A binder for this site has to grip a helical surface where acidic side chains sit right beside small hydrophobic ones. Carboxylates are costly to strip of water unless they get a polar partner, while valine, isoleucine and alanine offer little unless something fits closely against them. The target was a DUF4404 family protein from Nevskiaceae, possibly just one domain of it, and the binder was a nanobody.

Target sequence: MDRQRLHQDLTELRQELEGLPTDAEARQRLLALIRRIETRLDVPSAAESRESLVGGIDEAIAEFEVEHPRAALLLQRIVHTLSSMGI

Starting nanobody: QVQLQESGGGLVQAGGSLRLSCAASGTLSGLLRMGWYRQAPGKEREFVAAIFDSGSTLYADSVKGRFTISRDNAKNTVYLQMNSLKPEDTAVYYCAVFLFSSSTGIFYNYWGQGTQVTVSS

Co-folded model of the target and the binder:
């Protein structure tokens, strides 16, 4: 349930990425962030700490909140799901 | 919880400068960012600037190049240096702190009471 929900939210987040201009650095930062989240899911003992990942997600939330509120909402849901999974 | 004390607001002529300060106290576990928001009469509160725990900063387009956010981590204090002030900058400025609790998975935010900035033409 939580893992399935998280994959769905990441899929929707990738769809939001497609709506960003292809030359925007914000698009590349969001893609890199998605990969960091996926790495955390697949390798829980990965070198990146929970605190570092949550901080990166928060920077994206703040960046996207005004112009891309759905992406910011999806990121908030992802953090909540990761926390409920103990990741 | 977290208590925020703003200072440094006031009346200034257009083209002038002010420096706002906000001291945060209490339990700051899980600190993500500190920031400034403003609200002019009859308008919604809007984002001005933030400084993240990483040291990265973010500014609203309307203040880029004129305002600078900085932080003194030893004092848990955030500053907003406001230069080249315009009448459109007139507002109540609020300090905000954003935390994340790993135990609840919830973002928490705390707000100061605000400090008035008035820029006369």
């Amino acid at each position: 349930m939580d893992r399935q929900r998280l994959h769905q939210d990441l899929t929707e987040l990738r769809q939001e990425l497609e709506g960003l201009p292809t030359d925007a650095e914000a698009r590349q930062r969001l893609l890199a962030l998605i990969r960091r989240i996926e790495t955390r899911l697949d390798v829980p003992s990965a070198a990146e700490s929970r605190e570092s990942l949550v901080g990166g997600i928060d920077e994206a939330i703040a960046e996207f909140e005004v112009e891309h509120p759905r992406a910011a909402l999806l990121l908030q849901r992802i953090v909540h799901t990761l926390s409920s999974m103990g990741i | 919880q977290v208590q925020l004390q703003e200072s440094g607001g006031g009346l200034v002529q257009a083209g002038g400068s002010l420096r706002l300060s906000c001291a945060a106290s209490g339990t700051l576990s899980g600190l993500l960012r500190m920031g400034w928001y403003r609200q002019a009469p009859g308008k919604e509160r809007e984002f001005v600037a933030a400084i993240f725990d990483s040291g990265s900063t973010l500014y609203a387009d309307s203040v880029k190049g004129r305002f600078t956010i900085s932080r003194d981590n030893a004092k848990n204090t955030v500053y907003l240096q406001m230069n080249s002030l315009k009448p459109e900058d007139t507002a109540v400025y609020y300090c905000a702190v954003f935390l994340f609790s790993s135990s609840t998975g919830i973002f928490y935010n705390y707000w100061g009471q605000g400090t008035q900035v008035t820029v006369s033409s």

Residues are numbered sequentially along each chain, with no antibody numbering scheme. All structures and binding effects here came from a computer model, and none was measured. Each design was built on the best one so far, which I call the reference.

R33K changed a CDR1 arginine that formed a salt bridge with target Asp58 and lay against target Ala62. Predicted binding was far weaker, and the model could not place the variant reliably. Lysine keeps the charge, so the site probably needs the reach of arginine or its flat guanidinium group, which can donate several hydrogen bonds at once.

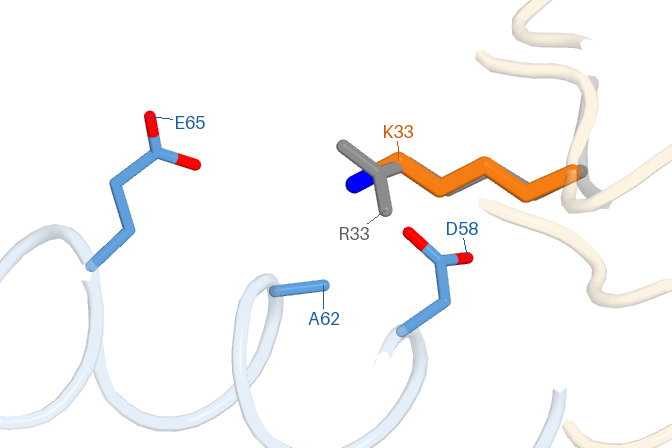
R33K laid onto the reference pose near target Asp58, Ala62 and Glu65, with the old side chain gray, the new one orange and target residues blue. Dashes in these pictures mark polar contacts in a single prediction; the text follows the consensus of the predictions, so the two can differ.

S56G/L58Y altered two CDR2 residues: Ser56 grazed target Glu59, and Leu58 rested on target Ala62 and Glu63. The design ranked lower and had no dependable binding mode. Glycine may have loosened the loop, or tyrosine may have been too bulky, but the pair could not separate those explanations.

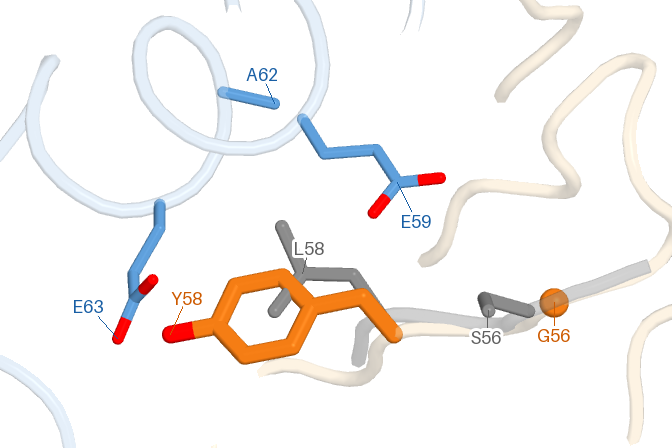
S56G/L58Y near target Glu59, Ala62 and Glu63.

F52H replaced the CDR2 phenylalanine lying across target Glu59 and Ala62. It scored far below the reference, with its placement uncertain. Histidine is also a flat ring, but it is smaller and more polar, and likely a poorer cover for an alanine methyl group and the carbon stem of a glutamate.

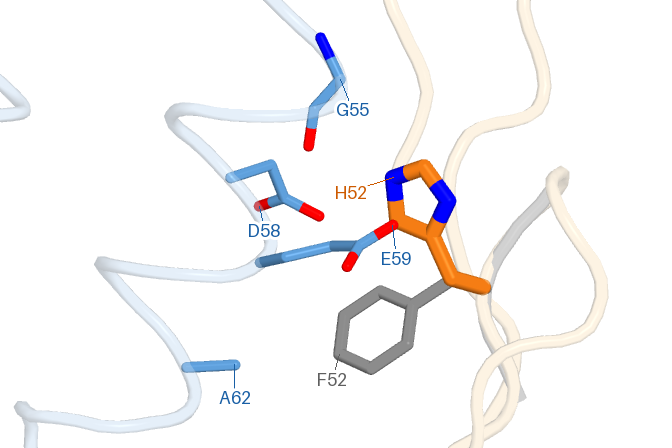
F52H laid onto the reference pose, with target Gly55, Asp58, Glu59 and Ala62.

F98R changed a CDR3 phenylalanine that had no consistent contact with the target. The predicted effect was positive. Arg98 formed a salt bridge with target Asp58, the carboxylate already engaged by the binder's Arg33. The gain probably came from giving that charge a second partner from a position that had not been gripping the target. This design became the reference.

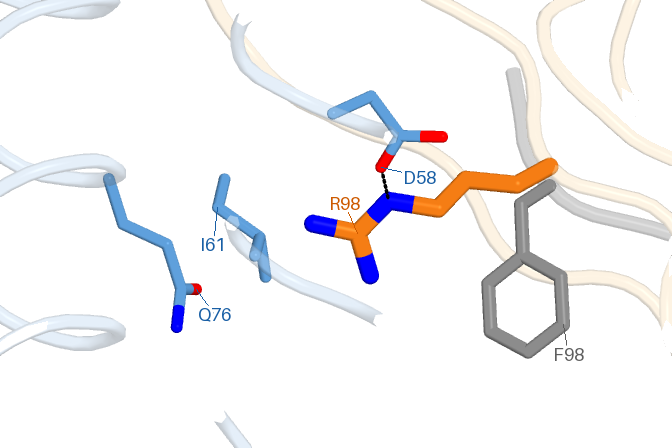
F98R with target Asp58, Ile61 and Gln76.

G105L added a side chain to a CDR3 glycine that, in this reference, only brushed target His80 and Ser83. The design ranked lower. Leu105 packed against target His80, Ser83 and Ser84, and the binder's Phe100 also reached that Ser83. However, Ser102 lost its backbone hydrogen bond to target Ser83, and Phe107 came off target Ile61. The extra bulk seems to have shifted the loop, costing more than the new packing returned.

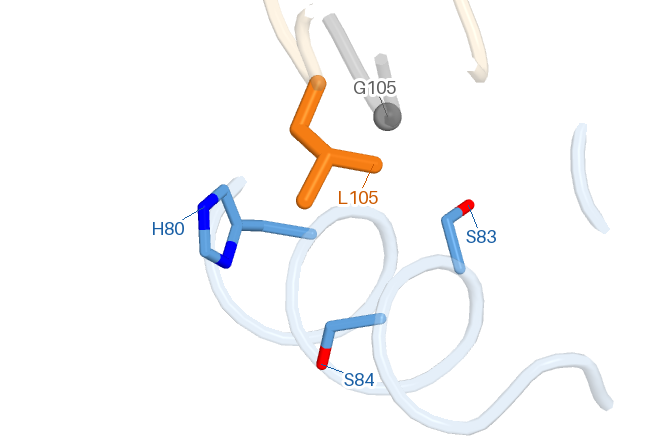
G105L beside target His80, Ser83 and Ser84.

F107V shrank the CDR3 residue that covered target Ile61, Gln76 and Val79. Predicted binding fell steeply. Valine only skimmed target Val79, and the rest of the loop rearranged: Phe100 left target Val79, Ser102 lost its bond to target Ser83, and both picked up target Arg50. This suggests that the ring had filled a hydrophobic patch and held its neighbors in register.

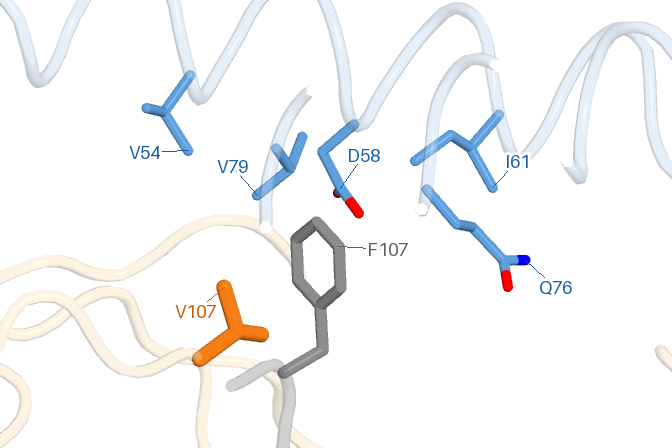
F107V with target Val54, Asp58, Ile61, Gln76 and Val79.

L58Y, now alone, enlarged the binder leucine resting on target Ala62. It scored far below the reference and could not be docked with confidence. The tyrosine was therefore unfavorable even without S56G, perhaps because a long, rigid ring does not fit where a compact branched chain did.

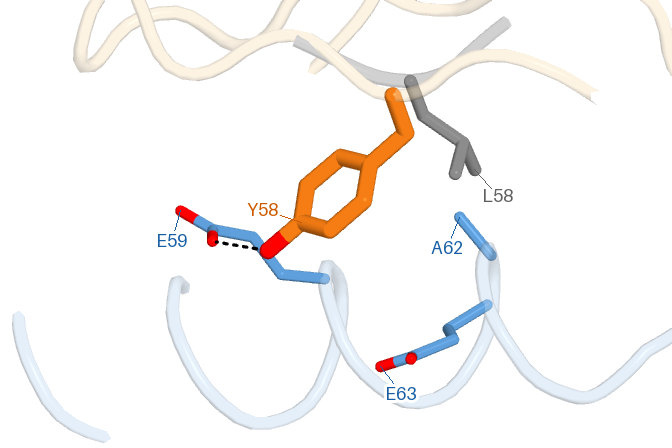
L58Y near target Glu59, Ala62 and Glu63.

F107S put a small polar residue in place of the ring on target Ile61, Gln76 and Val79. The predicted effect was strongly negative, and no trustworthy complex emerged. Like valine, serine presumably left the patch uncovered, and it offered even less nonpolar surface.

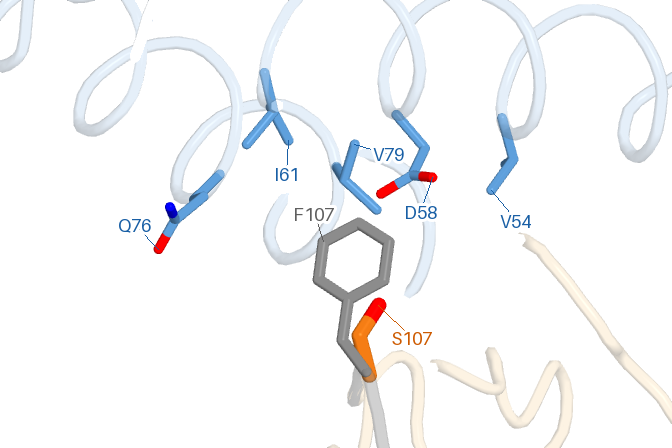
F107S with target Val54, Asp58, Ile61, Gln76 and Val79.

S102Y changed a CDR3 serine whose contact was a backbone hydrogen bond to target Ser83. Predicted binding was stronger. Tyr102 kept that bond and added packing against target Arg50, Glu51 and Val54. Tyrosine plausibly suits this mixed surface because its ring can lie on valine and the carbon stems of charged residues, while its hydroxyl tolerates polar surroundings. The new reference carried F98R/S102Y.

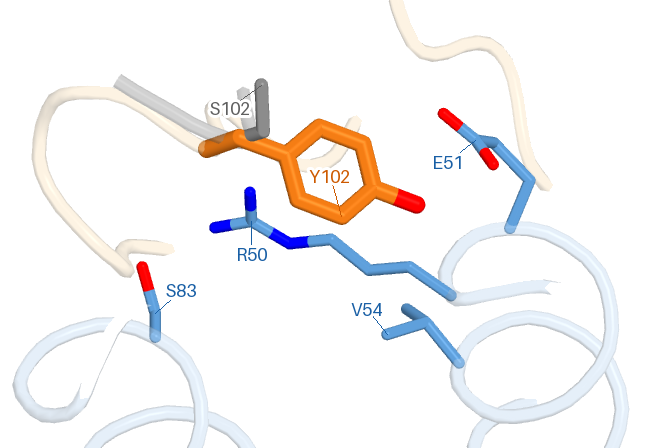
S102Y with target Arg50, Glu51, Val54 and Ser83.

F52V/S54G trimmed both the ring on target Glu59 and Ala62 and a CDR2 serine that hydrogen-bonded to the same glutamate. The design ranked far lower, with no settled position on the target. Losing the ring is a reasonable suspect given F52H, but the missing hydroxyl could also have mattered.

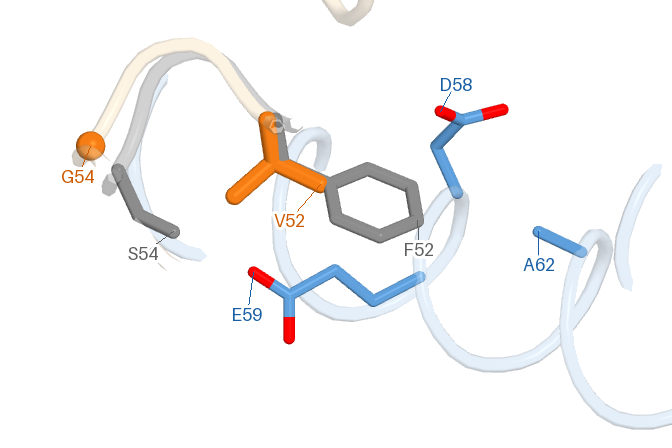
F52V/S54G near target Asp58, Glu59 and Ala62.

F52R/Y102H replaced two aromatics: Phe52 on target Glu59 and Ala62, and Tyr102 on target Arg50, Glu51 and Val54, with its backbone bonded to target Ser83. Predicted binding was much weaker, and the pose was unreliable. Arginine might seem a natural partner for Glu59, but both mutations gave up a large ring for something more polar, and neither can be blamed individually.

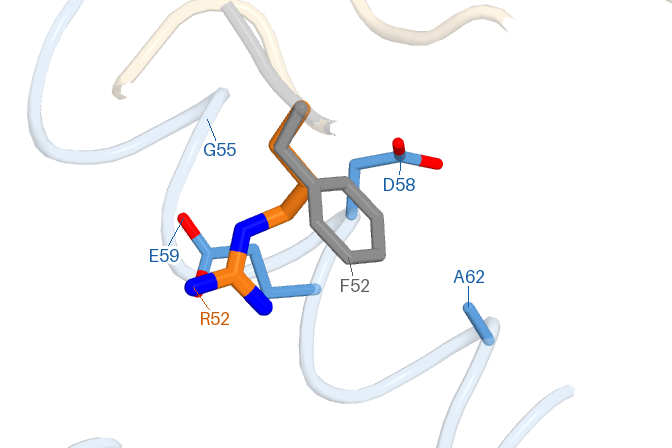
F52R from this double mutant, laid onto the reference pose with target Gly55, Asp58, Glu59 and Ala62.

D53P/N109D changed one residue in CDR2 and one in CDR3, neither in steady contact with the target. The design scored above the reference. The new residues made no steady contact either, but three others gained interactions: Arg33 hydrogen-bonded to the backbone of target Asp58, Phe107 packed on that aspartate, and Ser56 hydrogen-bonded to target Glu59. The effect was probably indirect. Proline may have stiffened CDR2, or Asp109 may have adjusted CDR3, though neither was tested alone. Both were carried forward with F98R/S102Y.

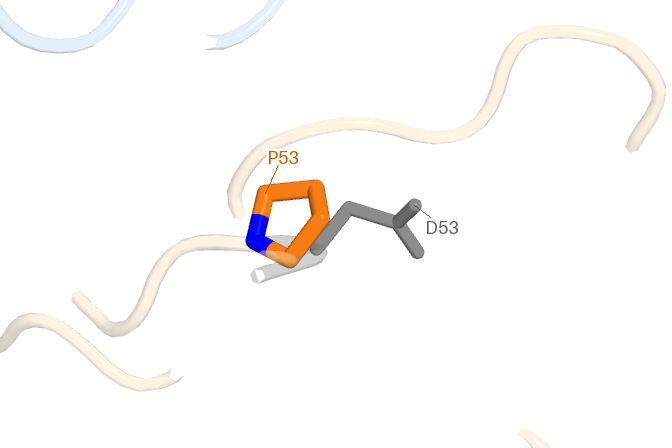
D53P from this double mutant, with no target residue close enough to draw.

F100L swapped the CDR3 ring on target Val54, Val79 and Ser83 for an aliphatic chain. The predicted effect was large and negative. Leu100 still reached both valines but no longer packed on the serine, and the backbone hydrogen bond from Gly105 moved from target His80 to Ser83. Hydrophobicity alone was apparently not enough, and the shape of phenylalanine may help seat the loop.

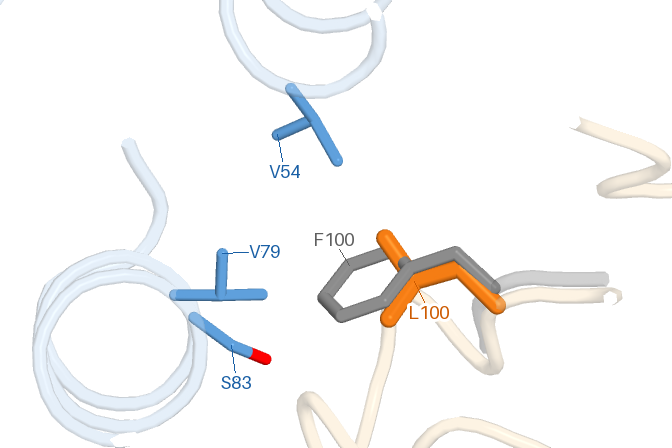
F100L with target Val54, Val79 and Ser83.

S101D/S103G altered two CDR3 serines, the first just touching target Ser83 and the second making no lasting contact. The design ranked about level with the reference and was not kept. Asp101 touched the target just as lightly, and Gly103 stayed clear. These side chains probably face mostly solvent, which would explain the tolerance.

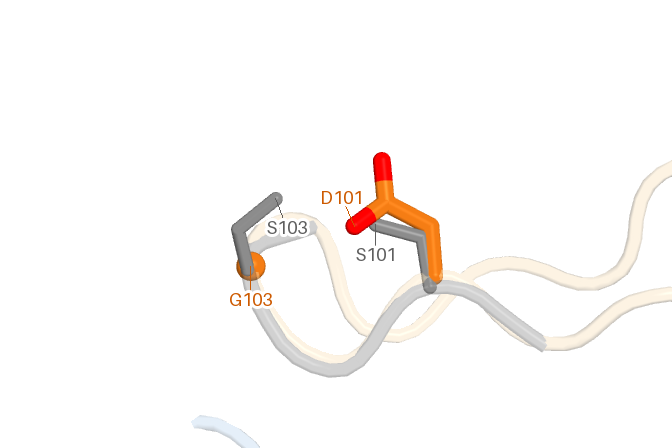
S101D/S103G, with no target residue near enough to show.

R98D reversed the charge of the arginine introduced earlier, which was paired with target Asp58. Predicted binding dropped sharply, and the model found no convincing arrangement. The mutation removed the salt bridge partner and would put one carboxylate near another. Together with F98R, this pointed to a preference for positive charge here.

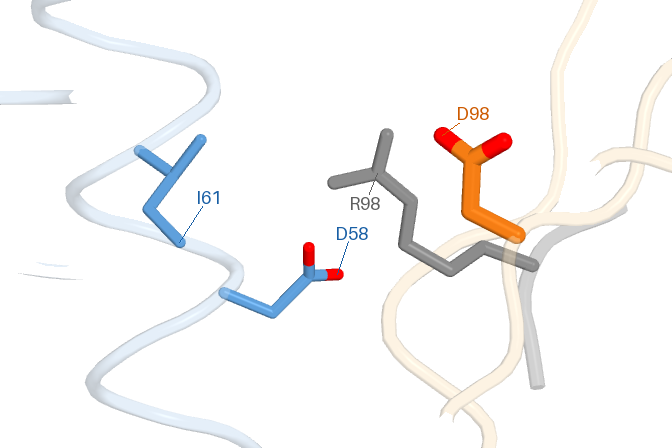
R98D laid onto the reference pose near target Asp58 and Ile61.

T104S removed a methyl group from a CDR3 threonine whose contact with target His80 was a backbone hydrogen bond. Predicted binding was essentially unchanged, so the reference stayed. Ser104 only grazed the histidine, which suggests that neither the methyl group nor that particular bond contributed much.

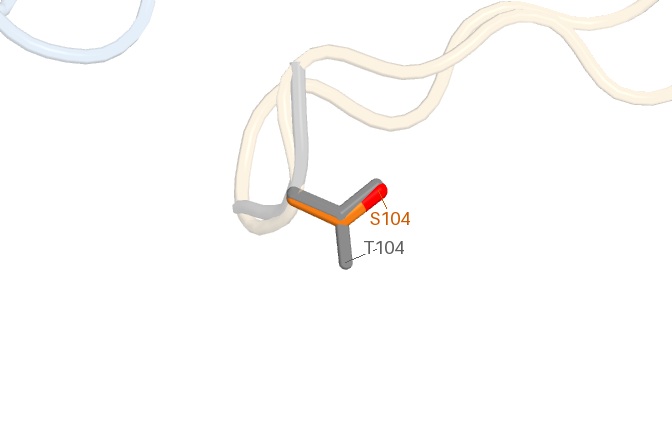
T104S, with no target residue within drawing range.

F100W/G105D enlarged both the ring on target Val54, Val79 and Ser83 and the glycine whose backbone bonded to target His80. The design scored far below the reference. Trp100 retained the same partners, and Asp105 kept the His80 bond while also packing on and hydrogen-bonding to target Ser83. Meanwhile Tyr102 lost its backbone bond to that serine. G105L had broken the same bond, so a side chain at 105 may interfere with it, although tryptophan could share the blame.

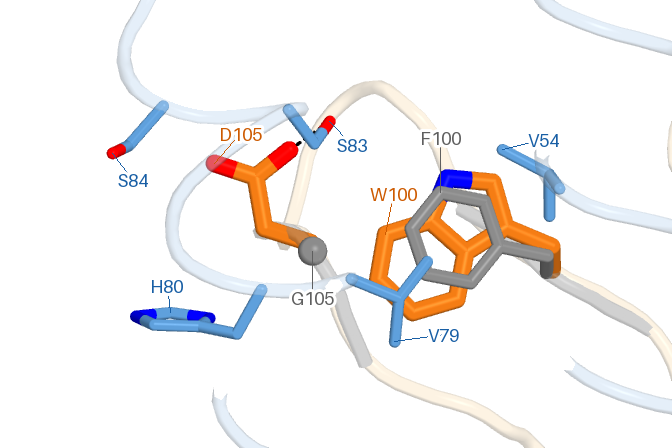
F100W/G105D with target Val54, Val79, His80, Ser83 and Ser84.

F107K put a positive charge in place of the ring that now lay on target Asp58, Ile61 and Val79. It ranked far lower and gave no credible pose. Despite the nearby aspartate, lysine fared poorly, as valine and serine had. The simplest reading is that this position needs a broad nonpolar face.

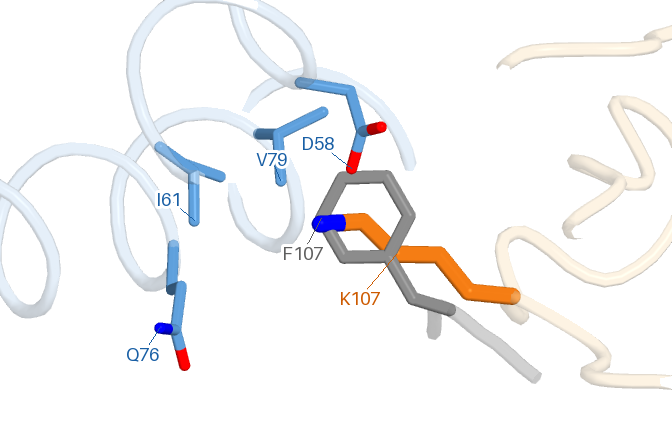
F107K with target Asp58, Ile61, Gln76 and Val79.

The best design overall was D53P/F98R/S102Y/N109D. It ranked far above the starting nanobody, and its interface was modelled with confidence.

Final sequence: QVQLQESGGGLVQAGGSLRLSCAASGTLSGLLRMGWYRQAPGKEREFVAAIFPSGSTLYADSVKGRFTISRDNAKNTVYLQMNSLKPEDTAVYYCAVRLFSYSTGIFYDYWGQGTQVTVSS

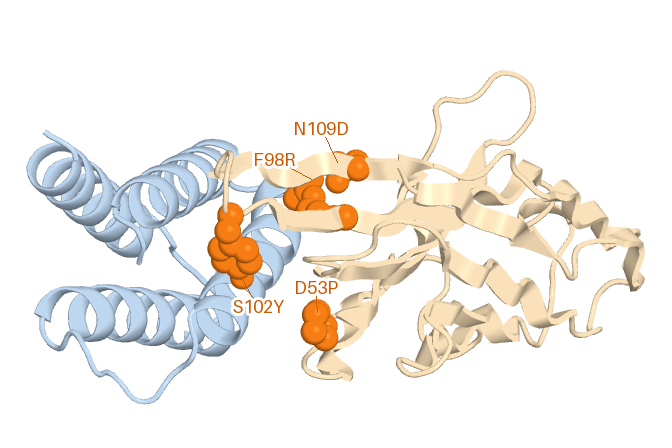
The final complex, with the target pale blue, the binder pale orange and the side chains that differ from the start as orange spheres.

For this target, the predictions favor arginines at binder positions 33 and 98, converging on target Asp58, with Arg33 also forming a salt bridge to target Glu65 in the final model. They favor phenylalanines at 100 and 107 over the patch formed by target Val54, Ile61 and Val79, and tyrosine at 102 reaching target Arg50, Glu51 and Val54. In CDR2, they favor Phe52 and a compact Leu58 against target Ala62, with a nearby serine available to target Glu59. Glycine appears to suit binder position 105, where the backbone runs close to target His80 and Ser83. Pro53 and Asp109 were favorable as a pair, while positions 101, 103 and 104 tolerated the small changes tried.

The predictions argue against lysine at 33, an acid at 98, tyrosine at 58, and smaller or more polar replacements for the interface phenylalanines. They also caution against bulk that adds contacts while disrupting the CDR3 backbone bond to target Ser83.